Client: The target is an archaeal HTH lysR-type domain-containing protein: MAKLVPRFKIWLENENGEYIIGAGAARILEAIEETNSLKEASKKLGISYKHAWSLIKRAEKAYEIRIVDTRRGGVEKGRTYITSEGRRLLRIFNELQKAVEETVEKKMEELV

The starting nanobody, numbered sequentially along its chain, is: EVQLVESGGGLVQAGGSLRLSCVASGITVRFEELAWYRQPPGNERDWVATIFLKSIDYADSVKGRFTVSRDNAKNTLYLQMNSLEPEDTATYYCWDSDNEIWGQGTLVTVSS

Folding the sequences together gives this model.
């Protein structure tokens, strides 16, 4: 009999069912937090800058917060900093992901 | 195993229309975050659009001309391209976020 391996996915929406954040956007925010650069974050994740930007802007629009702060002047492509609101959203997502993961693991052990 | 197979590319005159398909296996397109990218000859891959559930985002260069849709019963993602311009000439790829998988691509050539 084959072993059962549970899988799950979470994402957050606003009250109108509009997508805010999932695993992809969370990885982008983590990478921005590490590098202070959307360009470096997008390279790390193997997606285009425009694609990464679109995910951030979608989250900002749907949740009605400012997630990143972009600086101008000086060198090419301004630096990108995650805001306190962005960190809070990322923390919410990560804590929910962890809680669901632990619950799924515990329940699978009980059922098998 | 996840596979994405694009089709529908070809030669079309400027001002024309073309519909691309991306048939998926190993995933359910209804619940996947999917994207269209394109790679013009001699250039980097360029993001075109992203779809997740009912949320769709487009690159500025294609907004109003291109439309993404899907048919969940056929497990297929579509890209309807209208008002095509020679600058739209590229190999078009679909991409799955969770598995980070690309299709093989389908070539679109827009003649002037």
């Amino acid at each position: 009999m084959a072993k059962l391996v549970p899988r799950f996915k979470i994402w957050l929406e606003n009250e109108n069912g509009e997508y805010i954040i999932g695993a992809g956007a969370a990885r982008i925010l983590e990478a921005i937090e590490e590098t202070n650069s959307l360009k470096e974050a997008s390279k790390k994740l193997g997606i285009s800058y425009k694609h990464a930007w679109s995910l951030i802007k979608r989250a900002e629009k749907a949740y009605e917060i400012r997630i990143v702060d972009t600086r101008r002047g000086g060198v090419e492509k301004g630096r990108t900093y995650i805001t306190s609101e962005g960190r809070r959203l990322l923390r919410i997502f990560n804590e929910l992901q962890k809680a669901v993961e632990e619950t799924v693991e515990k329940k699978m052990e009980e059922l098998v | 195993e996840v596979q994405l197979v694009e089709s529908g590319g070809g030669l079309v005159q400027a001002g024309g229309s073309l519909r691309l398909s991306c048939v998926a296996s190993g995933i359910t397109v209804r619940f996947e975050e999917l994207a269209w990218y394109r790679q013009p000859p001699g250039n980097e891959r360029d993001w075109v659009a992203t779809i997740f559930l009912k949320s769709i985002d487009y690159a500025d260069s294609v907004k109003g001309r291109f439309t993404v849709s899907r048919d969940n019963a056929k497990n297929t993602l579509y890209l309807q391209m209208n008002s095509l311009e020679p600058e739209d000439t590229a190999t078009y790829y679909c991409w799955d976020s969770d598995n980070e998988i690309w299709g093989q691509g389908t070539l679109v050539t827009v003649s002037s």

Consultant: All structures and binding changes here come from computation, not measurement.

Client: What does K54R in the binder's CDR2 do?

Consultant: Predicted binding is about the same. The lysine rests against target G17, while arginine hydrogen-bonds to that residue's backbone. The starting design remains the best so far.

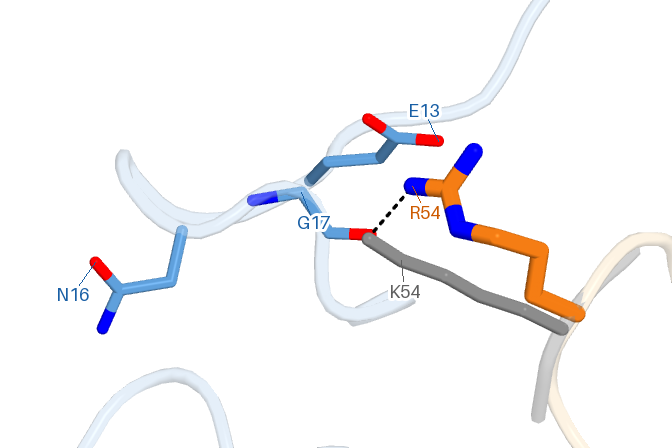
K54R with target E13, N16 and G17; close-ups show old side chains in gray, new ones in orange and target residues in blue. The close-ups each come from a single predicted structure, whose polar contacts are dashed; the text follows the consensus of the predictions, so the two can differ.

Client: And I56V, also in CDR2?

Consultant: It is predicted to be harmless, but brings no gain and is dropped. Either side chain only grazes target R58.

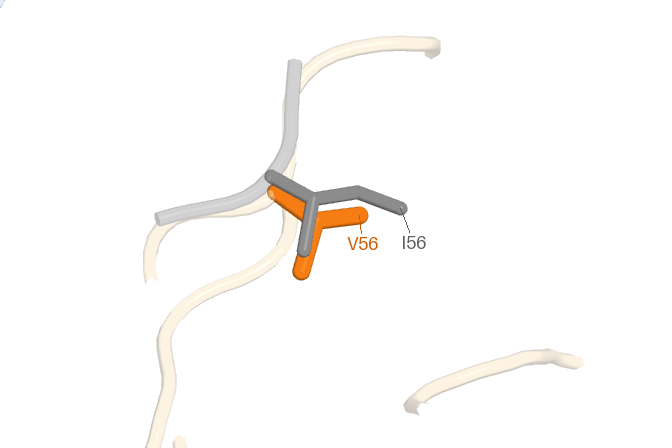
I56V, with no target residue near enough to draw.

Client: What about E33S/F52Y/S97V, across the binder's loops?

Consultant: This mutant is far less likely to bind, by the model, and has no reliable placement on the target. Originally, binder F52 lies against target W11 and Y19, while binder E33 and S97 hardly reach the surface. No single replacement can be blamed.

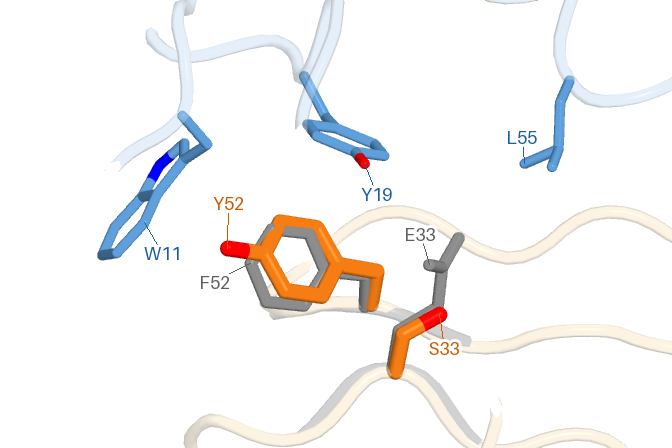
F52Y and E33S, overlaid on the earlier pose, with target W11, Y19 and L55.

Client: How does S55N in CDR2 fare?

Consultant: It performs on a par with the start in silico. Asparagine preserves serine's hydrogen bond to target R58 and adds packing against target Y19 and R58, without evident benefit. Serine stays.

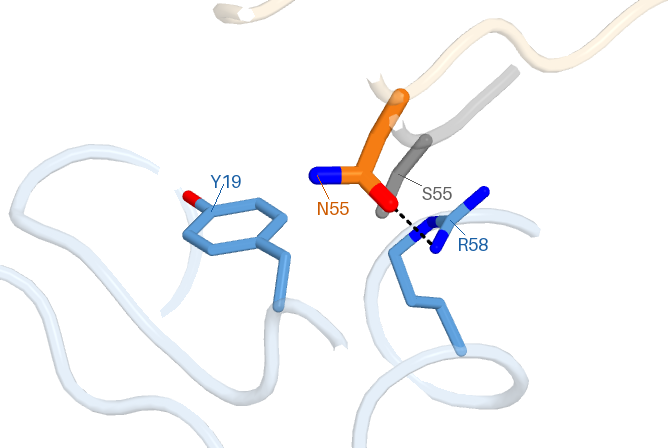
S55N with target Y19 and R58.

Client: What about T28D in CDR1?

Consultant: It is predicted to be harmful and is discarded. Neither residue makes lasting contact with the target, so the contacts don't explain this.

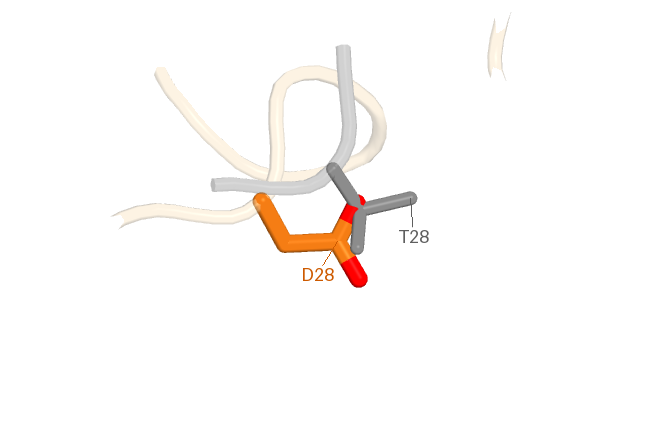
T28D, with no target residue within drawing range.

Client: And F52Y/L53W/I56W, all in CDR2?

Consultant: The set is predicted to be tolerated, without improving on the start. Binder Y52 leaves target W11 and lies against Y19, L55 and R58. Binder W53 still covers target W11 and hydrogen-bonds to E13, while the backbone of binder W56 bonds to target R58. Binder S55 gains a bond to the target Y19 backbone, but binder F31 loses its bond to target K9. The changes may cancel out.

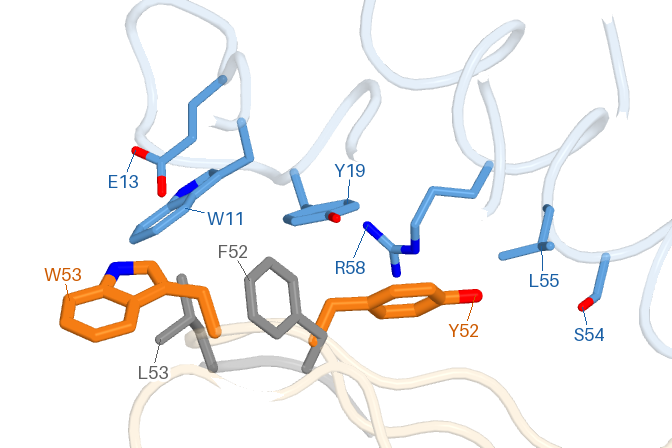
F52Y and L53W with target W11, E13, Y19, S54, L55 and R58.

Client: Does F31W in CDR1 matter?

Consultant: Predicted binding hardly moves, and F31 stays. This position hydrogen-bonds to target K9 through its backbone, which tryptophan does equally well.

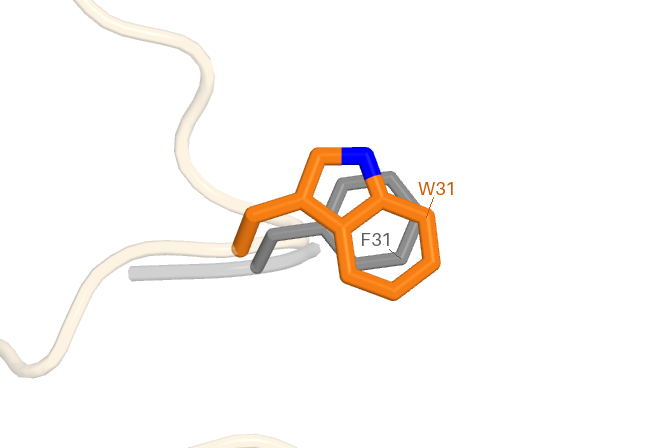
F31W, with no target residue close enough to show.

Client: What happens with S97M in CDR3?

Consultant: Predicted binding is stronger, making this the best design so far. Serine only brushes target R27. Methionine packs against target G24 and I47, and its backbone hydrogen-bonds to R27. Binder E33 also engages target Y19, though binder E32 loses its salt bridge to target K9 and binder W95 leaves target H51. The long, flexible, nonpolar side chain probably covers surface that serine cannot reach.

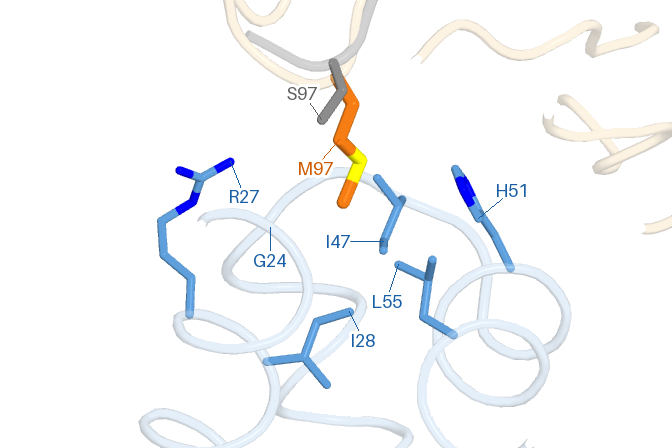
S97M with target G24, R27, I28, I47, H51 and L55.

Client: What if S55N/D98F is added to that?

Consultant: The mutant underperforms in silico and is set aside. Binder N55 makes the same contacts as before. In CDR3, phenylalanine trades the salt bridge with target K9 for packing against K9 and A23, and binder M97 shifts from target I47 to H51. Binder E32 regains its bridge to K9. D98F is the likelier cause, since S55N alone was neutral earlier.

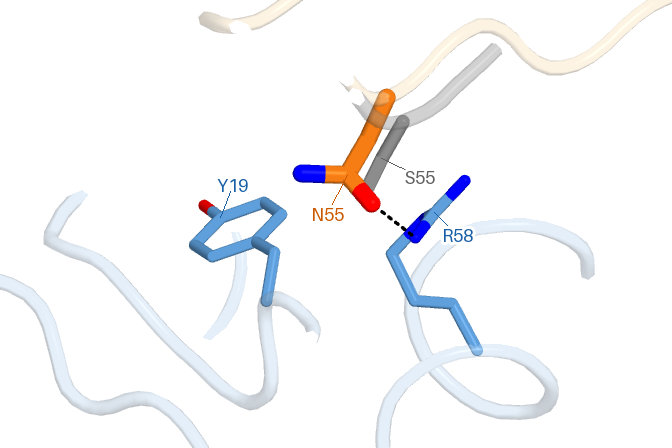
S55N beside target Y19 and R58.

Client: And F52Y by itself?

Consultant: It is predicted to be damaging, so phenylalanine stays. The ring moves from target K9, W11 and Y19 to Y19, L55 and R58. Binder E32 recovers its bridge to target K9, but binder E100 loses one to target R27, and binder E33 stops packing on target Y19. The added hydroxyl may fit poorly, a cost the neighboring tryptophans perhaps offset earlier.

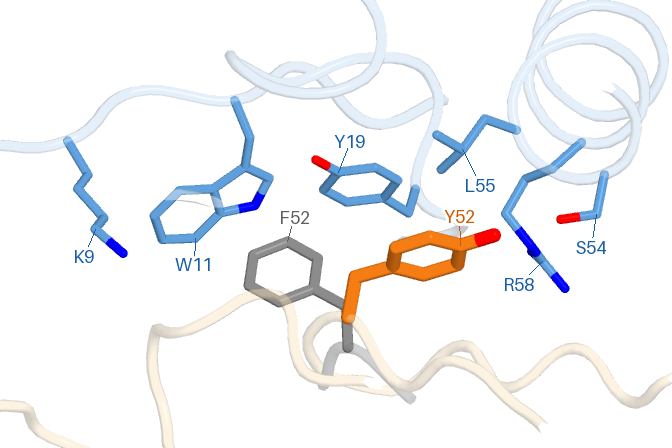
F52Y with target K9, W11, Y19, S54, L55 and R58.

Client: What about F31D?

Consultant: Predicted binding is essentially unchanged, and the replacement is not kept. The backbone bond to target K9 survives, again suggesting that the side chain matters little. Binder E32 pairs with K9 as binder F52 loses touch with it.

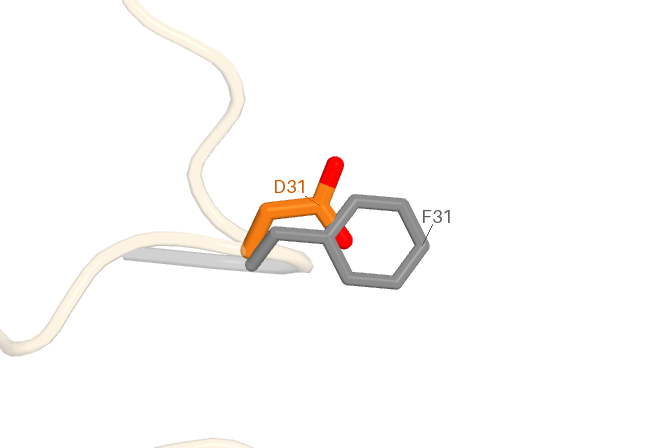
F31D, with no target residue in drawing range.

Client: How does E32D/L53P/K54R do?

Consultant: It outperforms the S97M design in silico and becomes the best design so far. In CDR1, D32 forms a salt bridge with target K9, which glutamate was only skimming. In CDR2, P53 extends leucine's packing on target W11 to Y19, and R54 pairs with target E13, where lysine had no stable partner. Binder F31 settles on target W11, while binder F52 moves from target K9 and W11 toward L55 and R58. Matched charges and a stiffer loop may both help, but the credit belongs to the set.

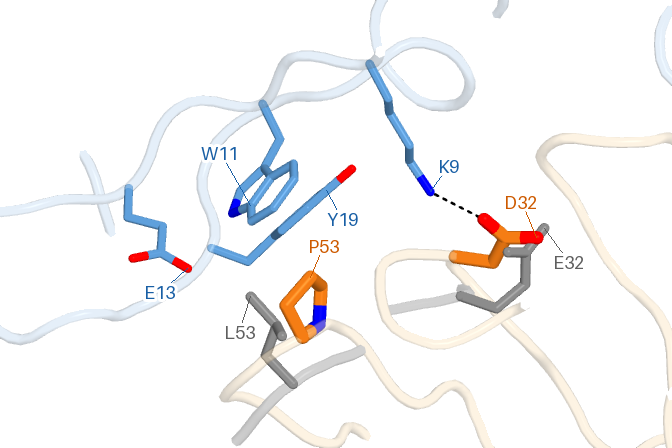
L53P and E32D with target K9, W11, E13 and Y19.

Client: What about D57W/E100Q?

Consultant: Predicted binding is much weaker, and the pair is dropped. Binder D57 in CDR2 and E100 in CDR3 form salt bridges with target R58 and R27, respectively. Tryptophan only grazes target S54, and glutamine scarcely reaches R27. Removing acids that face these arginines is a plausible cause, though their shares cannot be separated.

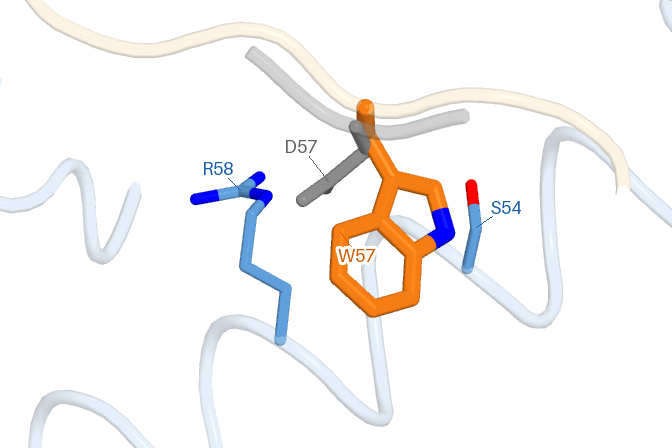
D57W with target S54 and R58.

Client: And F52R/D98S/E100Q?

Consultant: This combination is predicted to be severely damaging and is not kept. Binder R52 still touches target Y19 but puts a positive charge beside target R58. Binder S98 offers target K9 a hydrogen bond in place of a salt bridge, and binder Q100 leaves target R27 for the backbone of L45. Together they probably spoil the charge match with this basic surface.

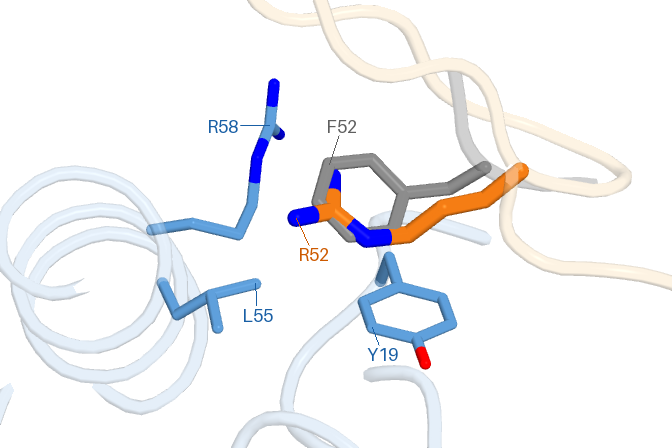
F52R with target Y19, L55 and R58.

Client: What does F31Y/T50S do?

Consultant: It is predicted to be harmless, with no advantage to carry forward. Binder Y31 stays against target W11 but loses the backbone bond to K9. In CDR2, serine's hydroxyl bonds to target H51 just as threonine's does.

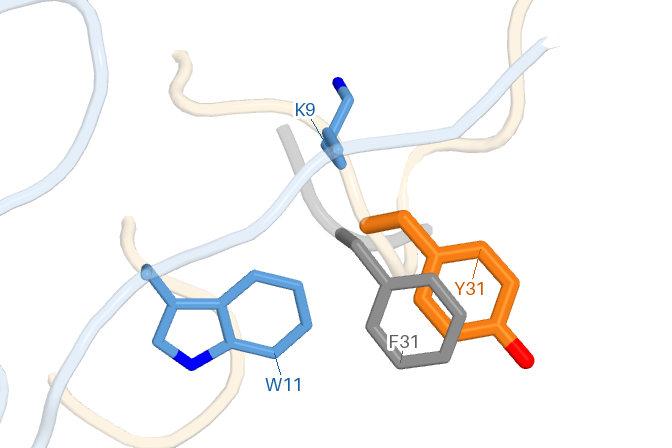
F31Y with target K9 and W11.

Client: And D98F on its own?

Consultant: The mutant is less likely to bind, by the model, so aspartate stays. Phenylalanine packs against target K9 and A23 and gains a backbone bond to R27, but gives up the salt bridge to K9. Binder F31 and S55 also lose their bonds to target K9 and Y19, respectively. Packing apparently cannot replace the charge here.

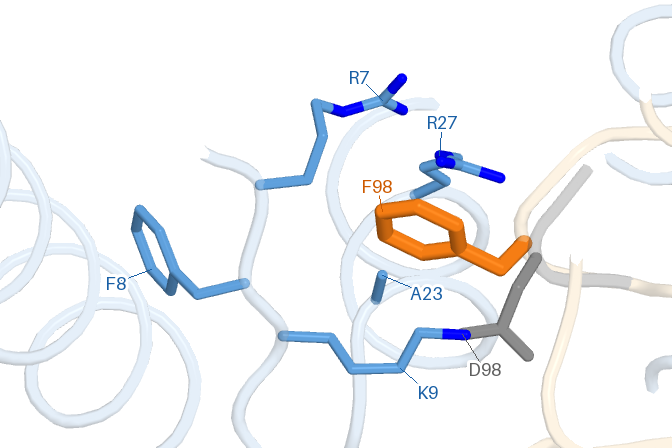
D98F with target R7, F8, K9, A23 and R27.

Client: What about V29I/S55N?

Consultant: The pair is predicted to be advantageous and gives the best design so far. Binder position 29, in CDR1, has no persistent target contact either way. Binder S55 bonds to target R58 and the Y19 backbone, whereas N55 bonds to the backbones of target G17 and Y19 and packs against E18 and R58. Since S55N was neutral in the starting design, the altered CDR2 may now position its amide better, or V29I may contribute indirectly.

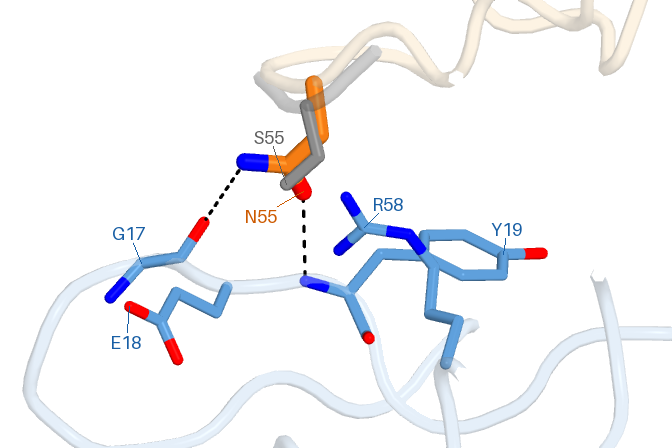
S55N with target G17, E18, Y19 and R58.

Client: And E33N/A35R/D57E?

Consultant: Predicted binding is far weaker, with no dependable pose, so these are discarded. Beforehand, binder E33 hydrogen-bonds to target Y19, binder A35 sits just within reach of target H51, and binder D57 pairs with target R58. Arginine could crowd the interface at position 35, but that is only a guess.

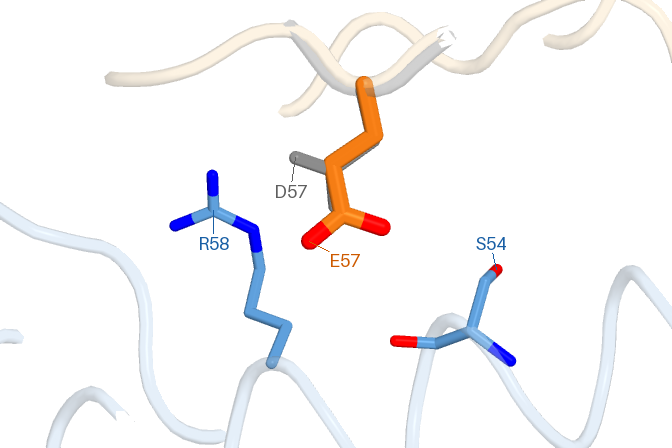
D57E, overlaid on the earlier pose, with target S54 and R58.

Client: How does D32Q/P53L fare?

Consultant: It underperforms in silico and is dropped. Neutral Q32 loses the salt bridge to target K9, and binder L53 keeps target W11 but not Y19. Binder F52 retreats from target L55 and R58, and binder N55 loses its bond to target G17. This suggests that the acid, the proline or both support the CDR2 arrangement.

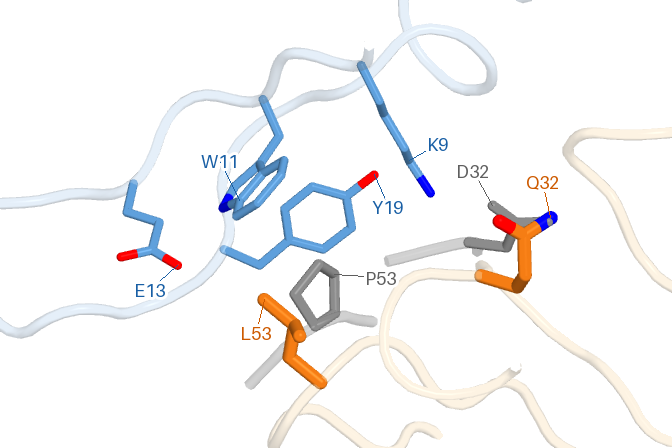
P53L and D32Q with target K9, W11, E13 and Y19.

Client: Which design is best overall?

Consultant: The one carrying V29I/E32D/L53P/K54R/S55N/S97M, with a confidently modelled interface and much stronger predicted binding than the start: EVQLVESGGGLVQAGGSLRLSCVASGITIRFDELAWYRQPPGNERDWVATIFPRNIDYADSVKGRFTVSRDNAKNTLYLQMNSLEPEDTATYYCWDMDNEIWGQGTLVTVSS

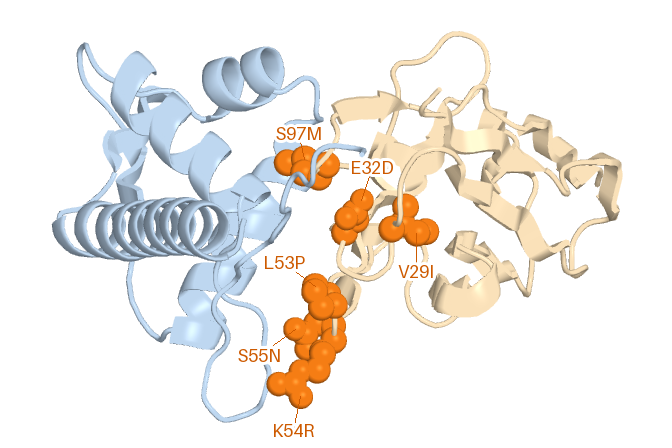
The whole final complex, with the target in pale blue, the binder in pale orange and changed side chains as orange spheres.

Client: So what does this target want from a binder?

Consultant: The predictions favor complementary charges around a packed center. Binder acids D32 and D98 face target K9, D57 faces R58 and E100 faces R27, while binder R54 meets target E13. Binder F52 and P53 cover the patch around target Y19 and W11, N55 bonds to the neighboring backbone, and nonpolar M97 reaches target G24 and I47.

In the framework, binder Y37 and W47 pack around target H51, and D46 pairs with target K50, though none of these was varied. Binder positions 31 and 56 accept varied side chains, and 50 takes either small hydroxyl residue.

The predictions argue against removing the acids facing target K9, R27 and R58, or placing positive charge beside R58, although most of that evidence comes from combined replacements. On their own, phenylalanine at binder position 98, tyrosine at 52 and aspartate at 28 each weaken predicted binding.